The target was a CZB domain-containing protein from Ferrimonas balearica.

Target sequence: MHGAIERNAELGFIETVKMDHLSWKATVYRAAVSGKAEGDMGDHTTCRLGQWYYCGDGRKYHIGKAEFAALEAPHKAVHEFGVAALEAVAEGKPAGSLLLAMEEASDALMQGLDRLVQS

Starting nanobody, numbered sequentially along the chain: QVQLAESGGGLVQPGGSLRLSCSASGGSAYMAASGWYRQAPGKQRELVASILGYLGTNTNYADSVKGRFTISRDNVEKRVYLEMNNLKPEDTAVYYCNAEYRGDEYWGQGTQVTVSS

Predicted complex (target, then binder):
Amino acid sequence: MHGAIERNAELGFIETVKMDHLSWKATVYRAAVSGKAEGDMGDHTTCRLGQWYYCGDGRKYHIGKAEFAALEAPHKAVHEFGVAALEAVAEGKPAGSLLLAMEEASDALMQGLDRLVQS
Amino acid sequence: QVQLAESGGGLVQPGGSLRLSCSASGGSAYMAASGWYRQAPGKQRELVASILGYLGTNTNYADSVKGRFTISRDNVEKRVYLEMNNLKPEDTAVYYCNAEYRGDEYWGQGTQVTVSS
């Protein structure tokens, strides 16, 4: 880890992207309850965490670390299950298992981010 | 369209082990729920094991296989496994994998498991 200023900035960024994903999930639940899906939800590469991971400081400082590599799968899964849940709702299909899987992937992502900053 | 394919079946002696694998093709997303069912001649298809969610910790087993069989899943490779240990003649059946993808249920074609001396 670089100096104290860079570490504090990274900790702040990690908290920001956790909040981004909480807000993203809230949008999924609002759309699922209302039956109205609005706008493009994007995917795991277009959010701030994805940009940091593939093209930004995450890649620059953490590539090669097991804790960094382990973020990709749960991050992708959060987005994929959430979008699949919205598509199921729009088609009148059950979404409960998809939302459960989204929440479990979200928990795995949050724990993975914590492990990365503690390593 | 999602397609499921089982592999790993075969003939094994009592007390032996097999590992079944189920792979998914035709979809891009992870499966939210998966399971293994079996059907012996003259019997109804029965649940053997199921796994729900992403983490792989929400599992359920038929009483007849508890402690002998283990379900697991690789979300990245879209594979579901059934480790079968201490096999008995009464485990002889066609084993089917099943999965939920985007709110729809899919079934494989089945793989034969025969436990015989």

All structures and outcomes here were computed rather than measured, with each change judged by how a prediction rated the interface.

## Step 1: Y54K

We begin in the binder's CDR2, where Y54 lay against target P74, A77, F81, A101, E104 and A105, and made a backbone hydrogen bond to E104. With lysine there, the design ranked far worse than the starting sequence, our reference (the best design so far). No reliable binding mode emerged. A flexible, charged chain was probably a poor cover for this largely nonpolar patch.

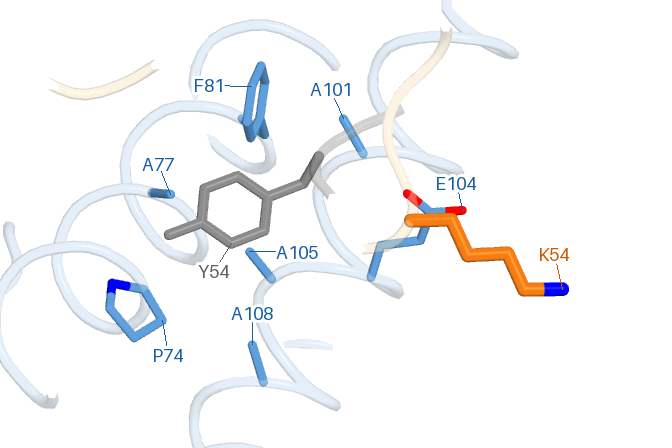
Y54K laid onto the earlier pose near target A77, F81 and E104, with the old side chain gray, the new one orange and target residues blue. Here and below, any dashes link polar atoms that lie close in one sampled model; the text follows the consensus of the predictions, so the two can differ.

## Step 2: L55G

Next door, binder L55 rested on target E104 and hydrogen-bonded to it through the backbone. Glycine ranked far worse, and the complex could not be placed with confidence. Glycine can still make backbone bonds, so the likely cost was lost packing or a floppier loop.

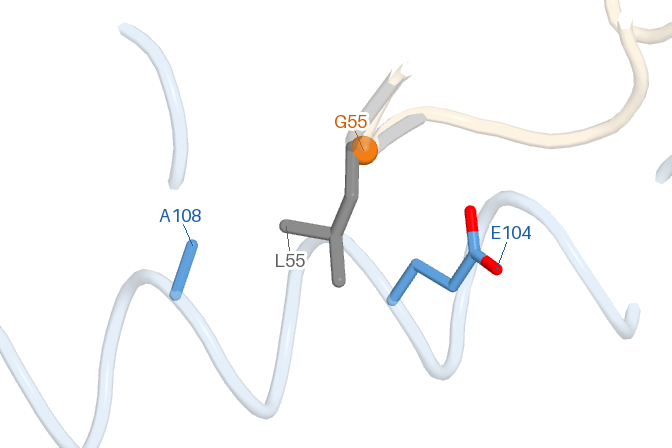
L55G beside target E104 and A108.

## Step 3: Y54R

This substitution put arginine in place of the binder tyrosine spanning target A77, F81 and their neighbors. It ranked far worse, with no dependable pose. Arginine could in principle pair with target E104, but apparently that could not replace an aromatic ring.

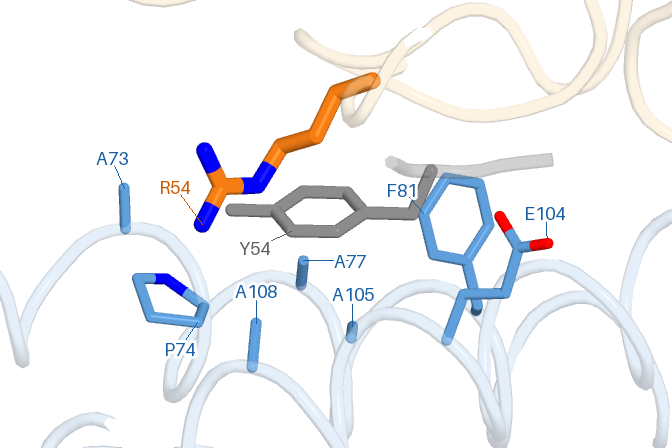
Y54R laid onto the earlier pose near target A77, F81 and E104.

## Step 4: A29S/Y54E

Here CDR1 residue A29, which touched target E80, became serine, while Y54 on the nonpolar patch became glutamate. The pair ranked far worse and left the pose uncertain. Their effects cannot be separated, though an acid beside target E104, on a surface where two other charged residues had fared badly, is the natural suspect.

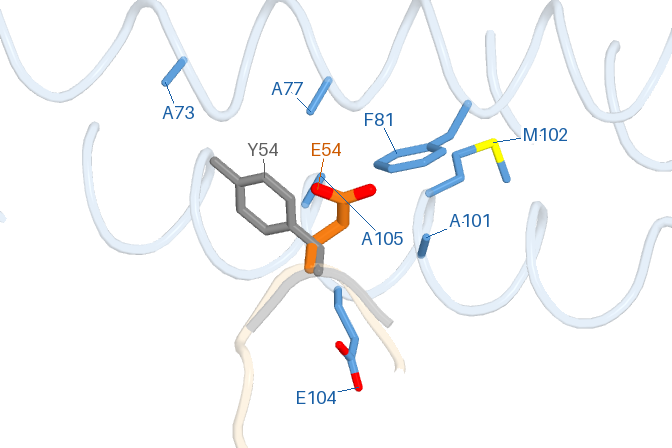
Y54E laid onto the earlier pose near target A77, F81 and E104.

## Step 5: L55D/D104E

Binder L55 sat on target E104, while the binder's own D104, in CDR3, formed a salt bridge with target K93. Changing both gave a design that ranked far worse, without a trustworthy pose. D104E kept its charge, whereas L55D brought an acid up to an acidic target residue, so repulsion there is plausible but unproven.

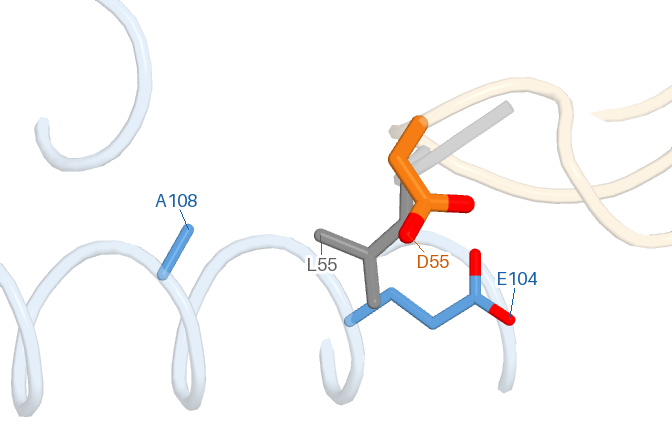
L55D beside target E104 and A108.

## Step 6: Y30E/A32D

In CDR1, Y30 leaned on target A77 and F81, and A32 on F81, S97 and L98. With acids at both positions, the design ranked worse. Binder D32 kept those neighbors and added a hydrogen bond to S97, but E30 lost A77 and came close to the like charge of target E80. That repulsion, or the cost of putting charges against F81, may have outweighed the new bond.

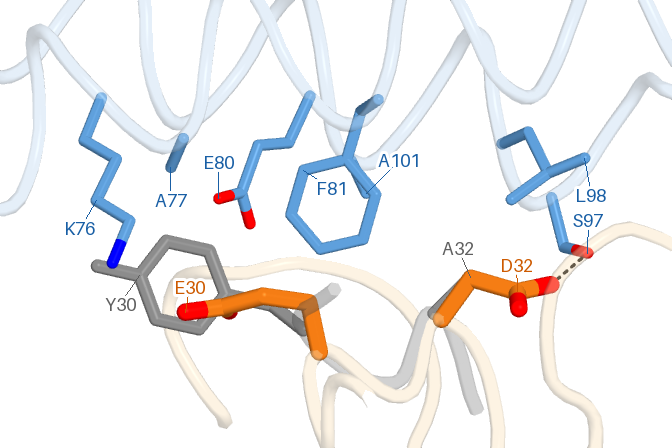
Y30E/A32D with target A77, E80, F81, S97 and L98.

## Step 7: G53R

Binder G53, in CDR2, only grazed target L100, A101 and E104. Arginine ranked worse, even though it reached L100 and formed a salt bridge with E104. Elsewhere, binder A32 lost target L98, binder Y54 lost target P74, and binder K78 approached the like-charged target K76. Despite some added CDR3 packing, making room for arginine seems to have shifted the fit unfavorably.

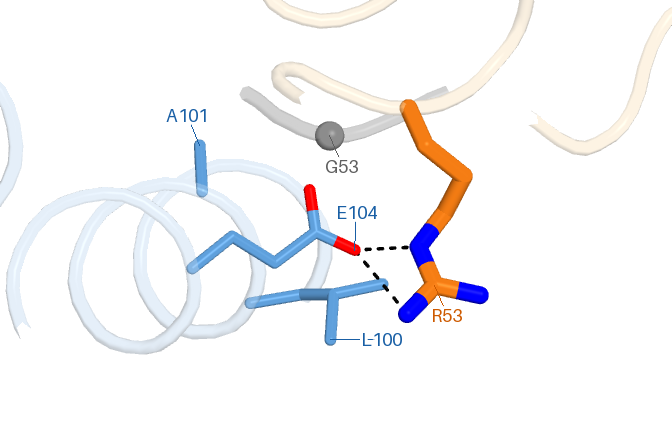
G53R with target L100, A101 and E104.

## Step 8: G53M

Methionine offered an uncharged replacement for the same glycine at the edge of target L100, A101 and E104. This variant ranked far worse. M53 found no lasting contact, and although binder L52 now touched E104, Y54 lost both A101 and its backbone bond to E104. The trouble at position 53 therefore looked more like bulk or backbone shape than charge.

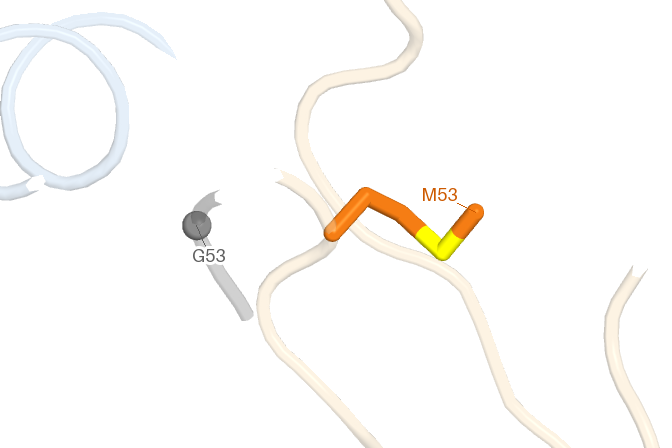
G53M, with the old binder laid onto the new pose and no target residue close enough to draw.

## Step 9: G103A

Over in CDR3, binder G103 brushed target K93, P94 and L98. Alanine ranked better, and this design became the reference. The new methyl group settled on target A88. Binder Y30 also gained packing on target K76 and a backbone bond to E80, and binder E100 reached target L98, while two other packing contacts lapsed. Alanine may have filled a small gap and steadied the loop.

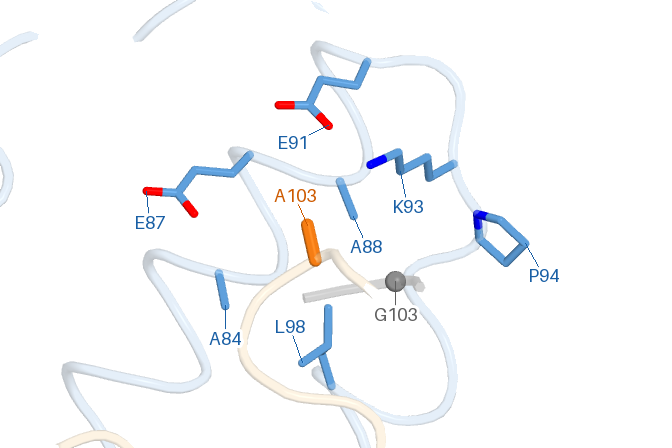
G103A with target A88, K93, P94 and L98.

## Step 10: Y54W/D104N

Binder Y54 covered the patch around target F81, and binder D104 paired with target K93 but now also lay near the acidic E91. The double substitution ranked better, and both changes joined G103A in the reference. W54 kept the backbone bond to target E104 and most of the packing, trading A101 for A73. N104 hydrogen-bonded to K93 without a charge to repel E91. The broader ring, the neutral amide or both could have been responsible.

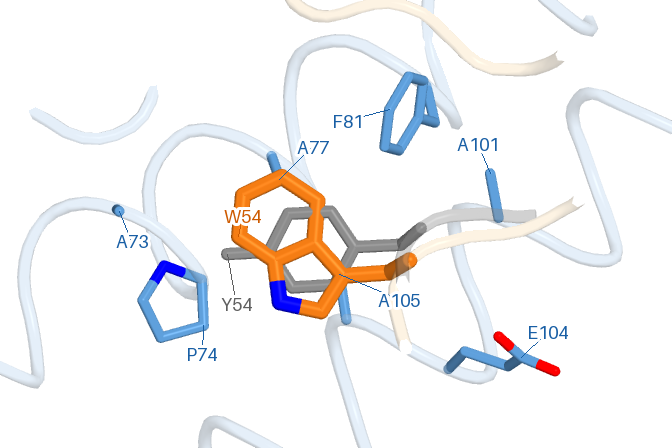
Y54W with target A73, P74, A77, F81, E104 and A105.

## Step 11: S28V

Binder S28, in CDR1, made only glancing contact with target K76 and E80. Valine ranked worse. It held no consistent contact of its own, although binder A29 gained one with E80. The contacts do not really explain the drop.

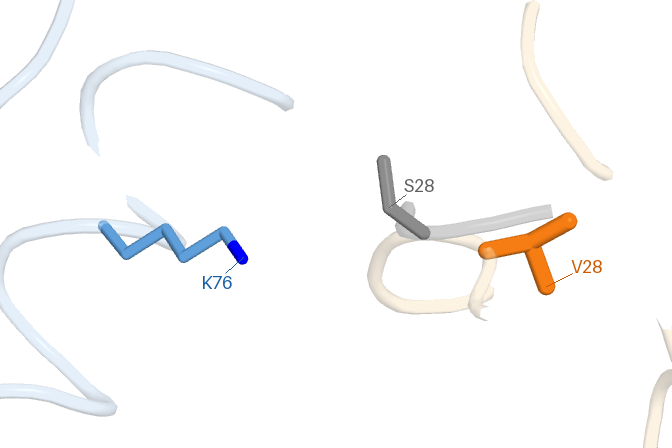
S28V beside target K76.

## Step 12: G53Q

We return to binder G53, at the fringe of target L100, A101 and E104, this time with glutamine. The design ranked far worse and had no convincing pose. Charged, nonpolar and neutral polar side chains had now all lost ground here, suggesting that the loop needed glycine's small size or backbone freedom.

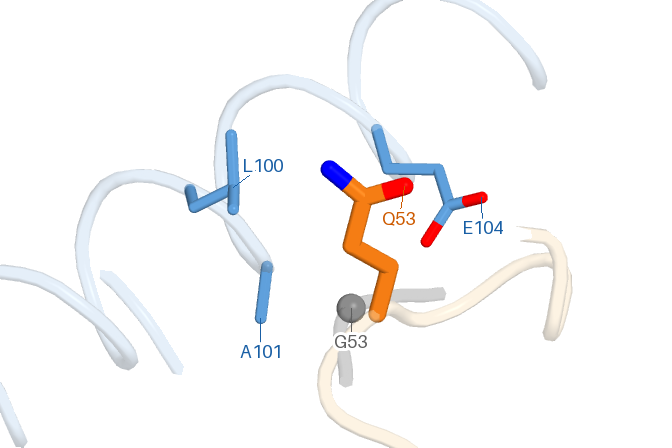
G53Q with target L100, A101 and E104.

## Step 13: N104E

Binder N104 was hydrogen-bonded to target K93. Glutamate left the ranking about the same, so asparagine stayed. The acid restored a salt bridge to K93 but also sat near target E91, and attraction and repulsion may have cancelled. This tolerance hints that position 104 was the lesser factor in steps 5 and 10, though neither pair was directly separated.

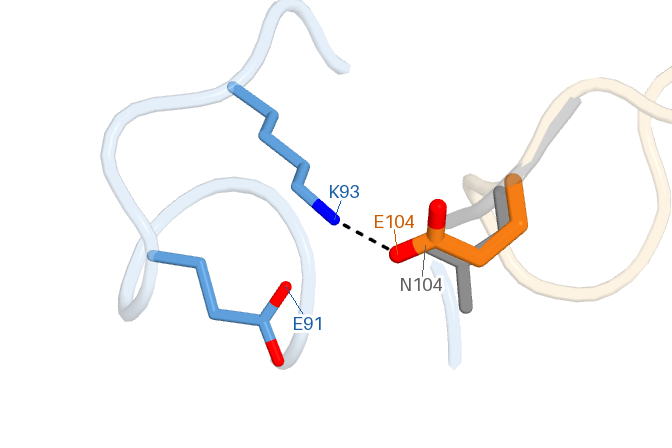
N104E with target E91 and K93.

## Step 14: Y30V

By now binder Y30 stretched across target A73, K76, A77 and F81, with a backbone bond to E80. Shortening it to valine ranked far worse. Only the F81 contact survived, and extra packing by binder A32 and W54 did not compensate. A short, branched side chain presumably could not span the surface that the ring had covered.

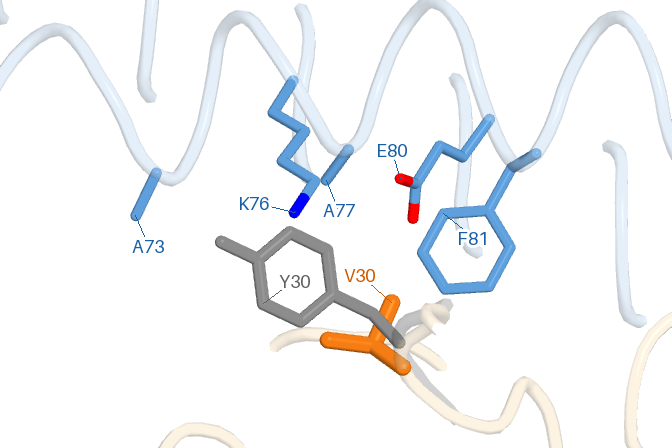
Y30V with target A73, K76, A77, E80 and F81.

## Step 15: A103T

Binder A103 nestled against target A88 and made a backbone bond to K93. Threonine ranked about level with the reference and was not kept. It preserved both contacts, touched target E87 and E91, and hydrogen-bonded to E91. Such a bond, if exposed, may offer little over bonding to water, so more contacts need not mean a better design.

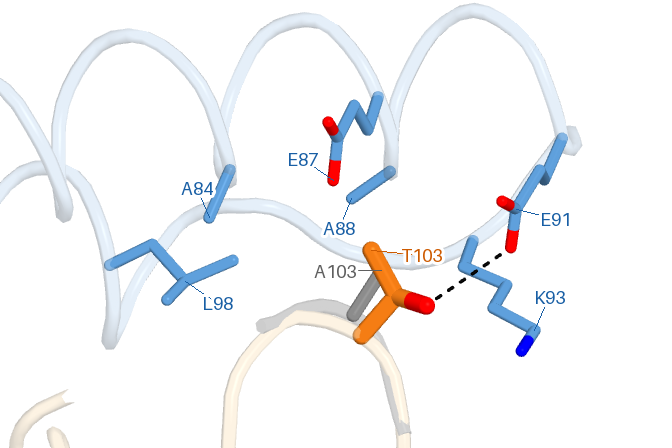
A103T with target E87, A88, E91 and K93.

## Step 16: L55Y

Binder L55 still engaged only target E104, through packing and a backbone bond. With tyrosine the design ranked better, giving us a new reference. Y55 retained both interactions, extended over target D107 and A108, and hydrogen-bonded to D107 and the backbone of A108. Binder L52 also picked up target L100. The ring probably supplied extra surface, with a hydroxyl suited to this acidic stretch of helix.

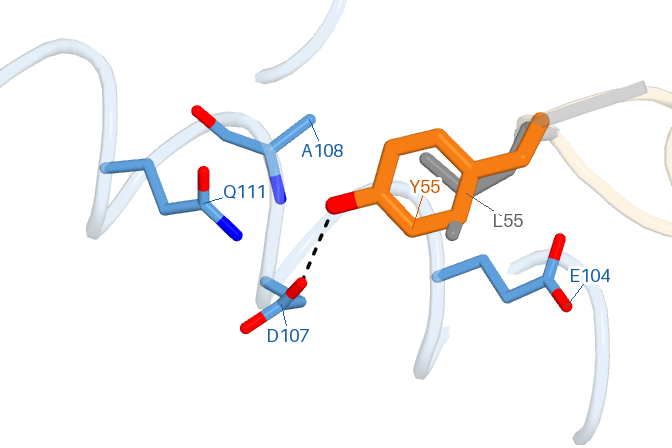
L55Y with target E104, D107, A108 and Q111.

## Step 17: Y30M

Methionine next replaced the binder tyrosine lying over target A73, K76, A77 and F81. It ranked worse. M30 reached A73 and F81 but lost the other two, along with the backbone bond to target E80, and binder L52, W54 and A103 each shed a contact. Length and nonpolar character seemed insufficient without the flat ring.

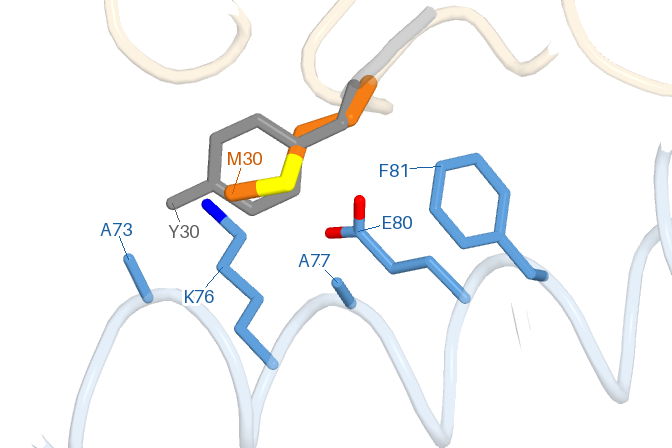
Y30M with target A73, K76, A77, E80 and F81.

## Step 18: Y30P

The same binder tyrosine, with its four packing partners and its bond to target E80, was exchanged for proline. The result ranked worse than the reference. P30 touched only target A77 and F81, and proline has no backbone NH to donate. Reduced coverage again fits, although the contacts do not explain why valine had cost more.

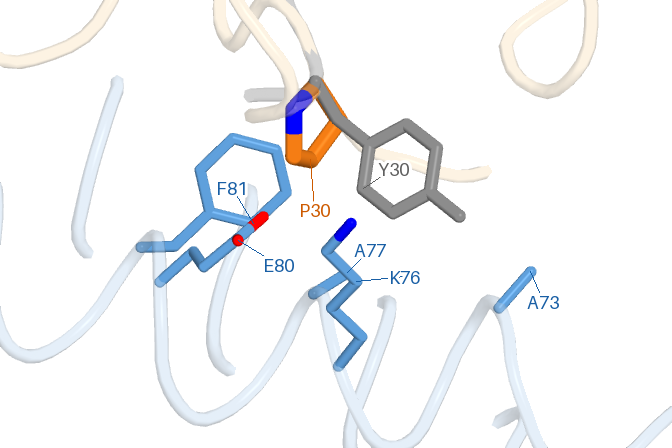
Y30P with target A73, K76, A77, E80 and F81.

## Step 19: Y55N/N104G

Binder Y55 ran along target E104, D107 and A108, while binder N104 bonded to target K93. Replacing them together ranked far worse. N55 held on to E104 and added a hydrogen bond there, but no longer reached D107 or A108. G104 made no stable contact, and binder L52 lost target L100. Either substitution could have contributed, since both removed interactions.

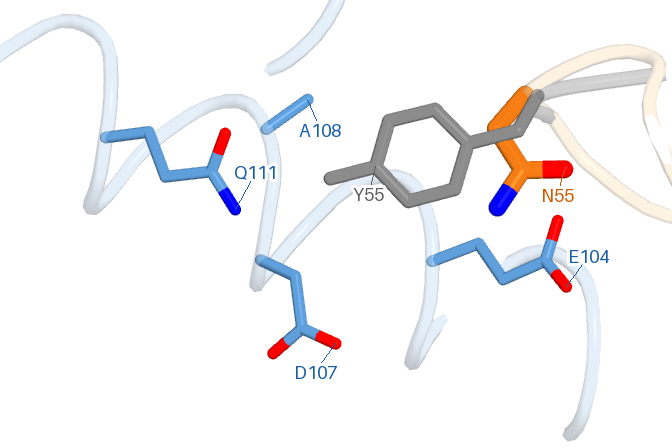
Y55N with target E104, D107, A108 and Q111.

## The best design and what the predictions favored

The best design came from step 16 and carried Y54W/L55Y/G103A/D104N. It ranked far better than the start, with a confidently predicted interface.

Final sequence: QVQLAESGGGLVQPGGSLRLSCSASGGSAYMAASGWYRQAPGKQRELVASILGWYGTNTNYADSVKGRFTISRDNVEKRVYLEMNNLKPEDTAVYYCNAEYRANEYWGQGTQVTVSS

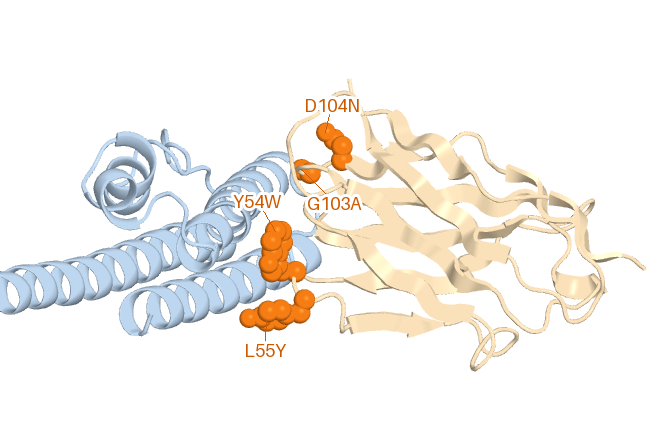
The final complex, with the target pale blue, the binder pale orange and the side chains that differ from the start as orange spheres.

Above all, the predictions favored aromatic side chains laid across this target's alanine-rich helices. That meant tyrosine at binder position 30, over target A73, K76, A77 and F81; tryptophan or tyrosine at 54, between target A77, F81 and A105; and tyrosine at 55, reaching target D107 and A108. Backbone bonds to target E80 and E104 accompanied this packing.

In CDR3, they favored alanine or threonine at 103, against target A88, and accepted asparagine or glutamate at 104, facing target K93. Binder E100 bonded to target S97 and binder R102 paired with target E87, though neither was varied.

The predictions argued against replacing binder G53 with a long side chain, putting valine at 28, giving up the ring at 30, placing a charge at 54 or shrinking the side chain at 55. Designs that brought acids near target E80 or E104 also ranked worse, although each carried a second substitution.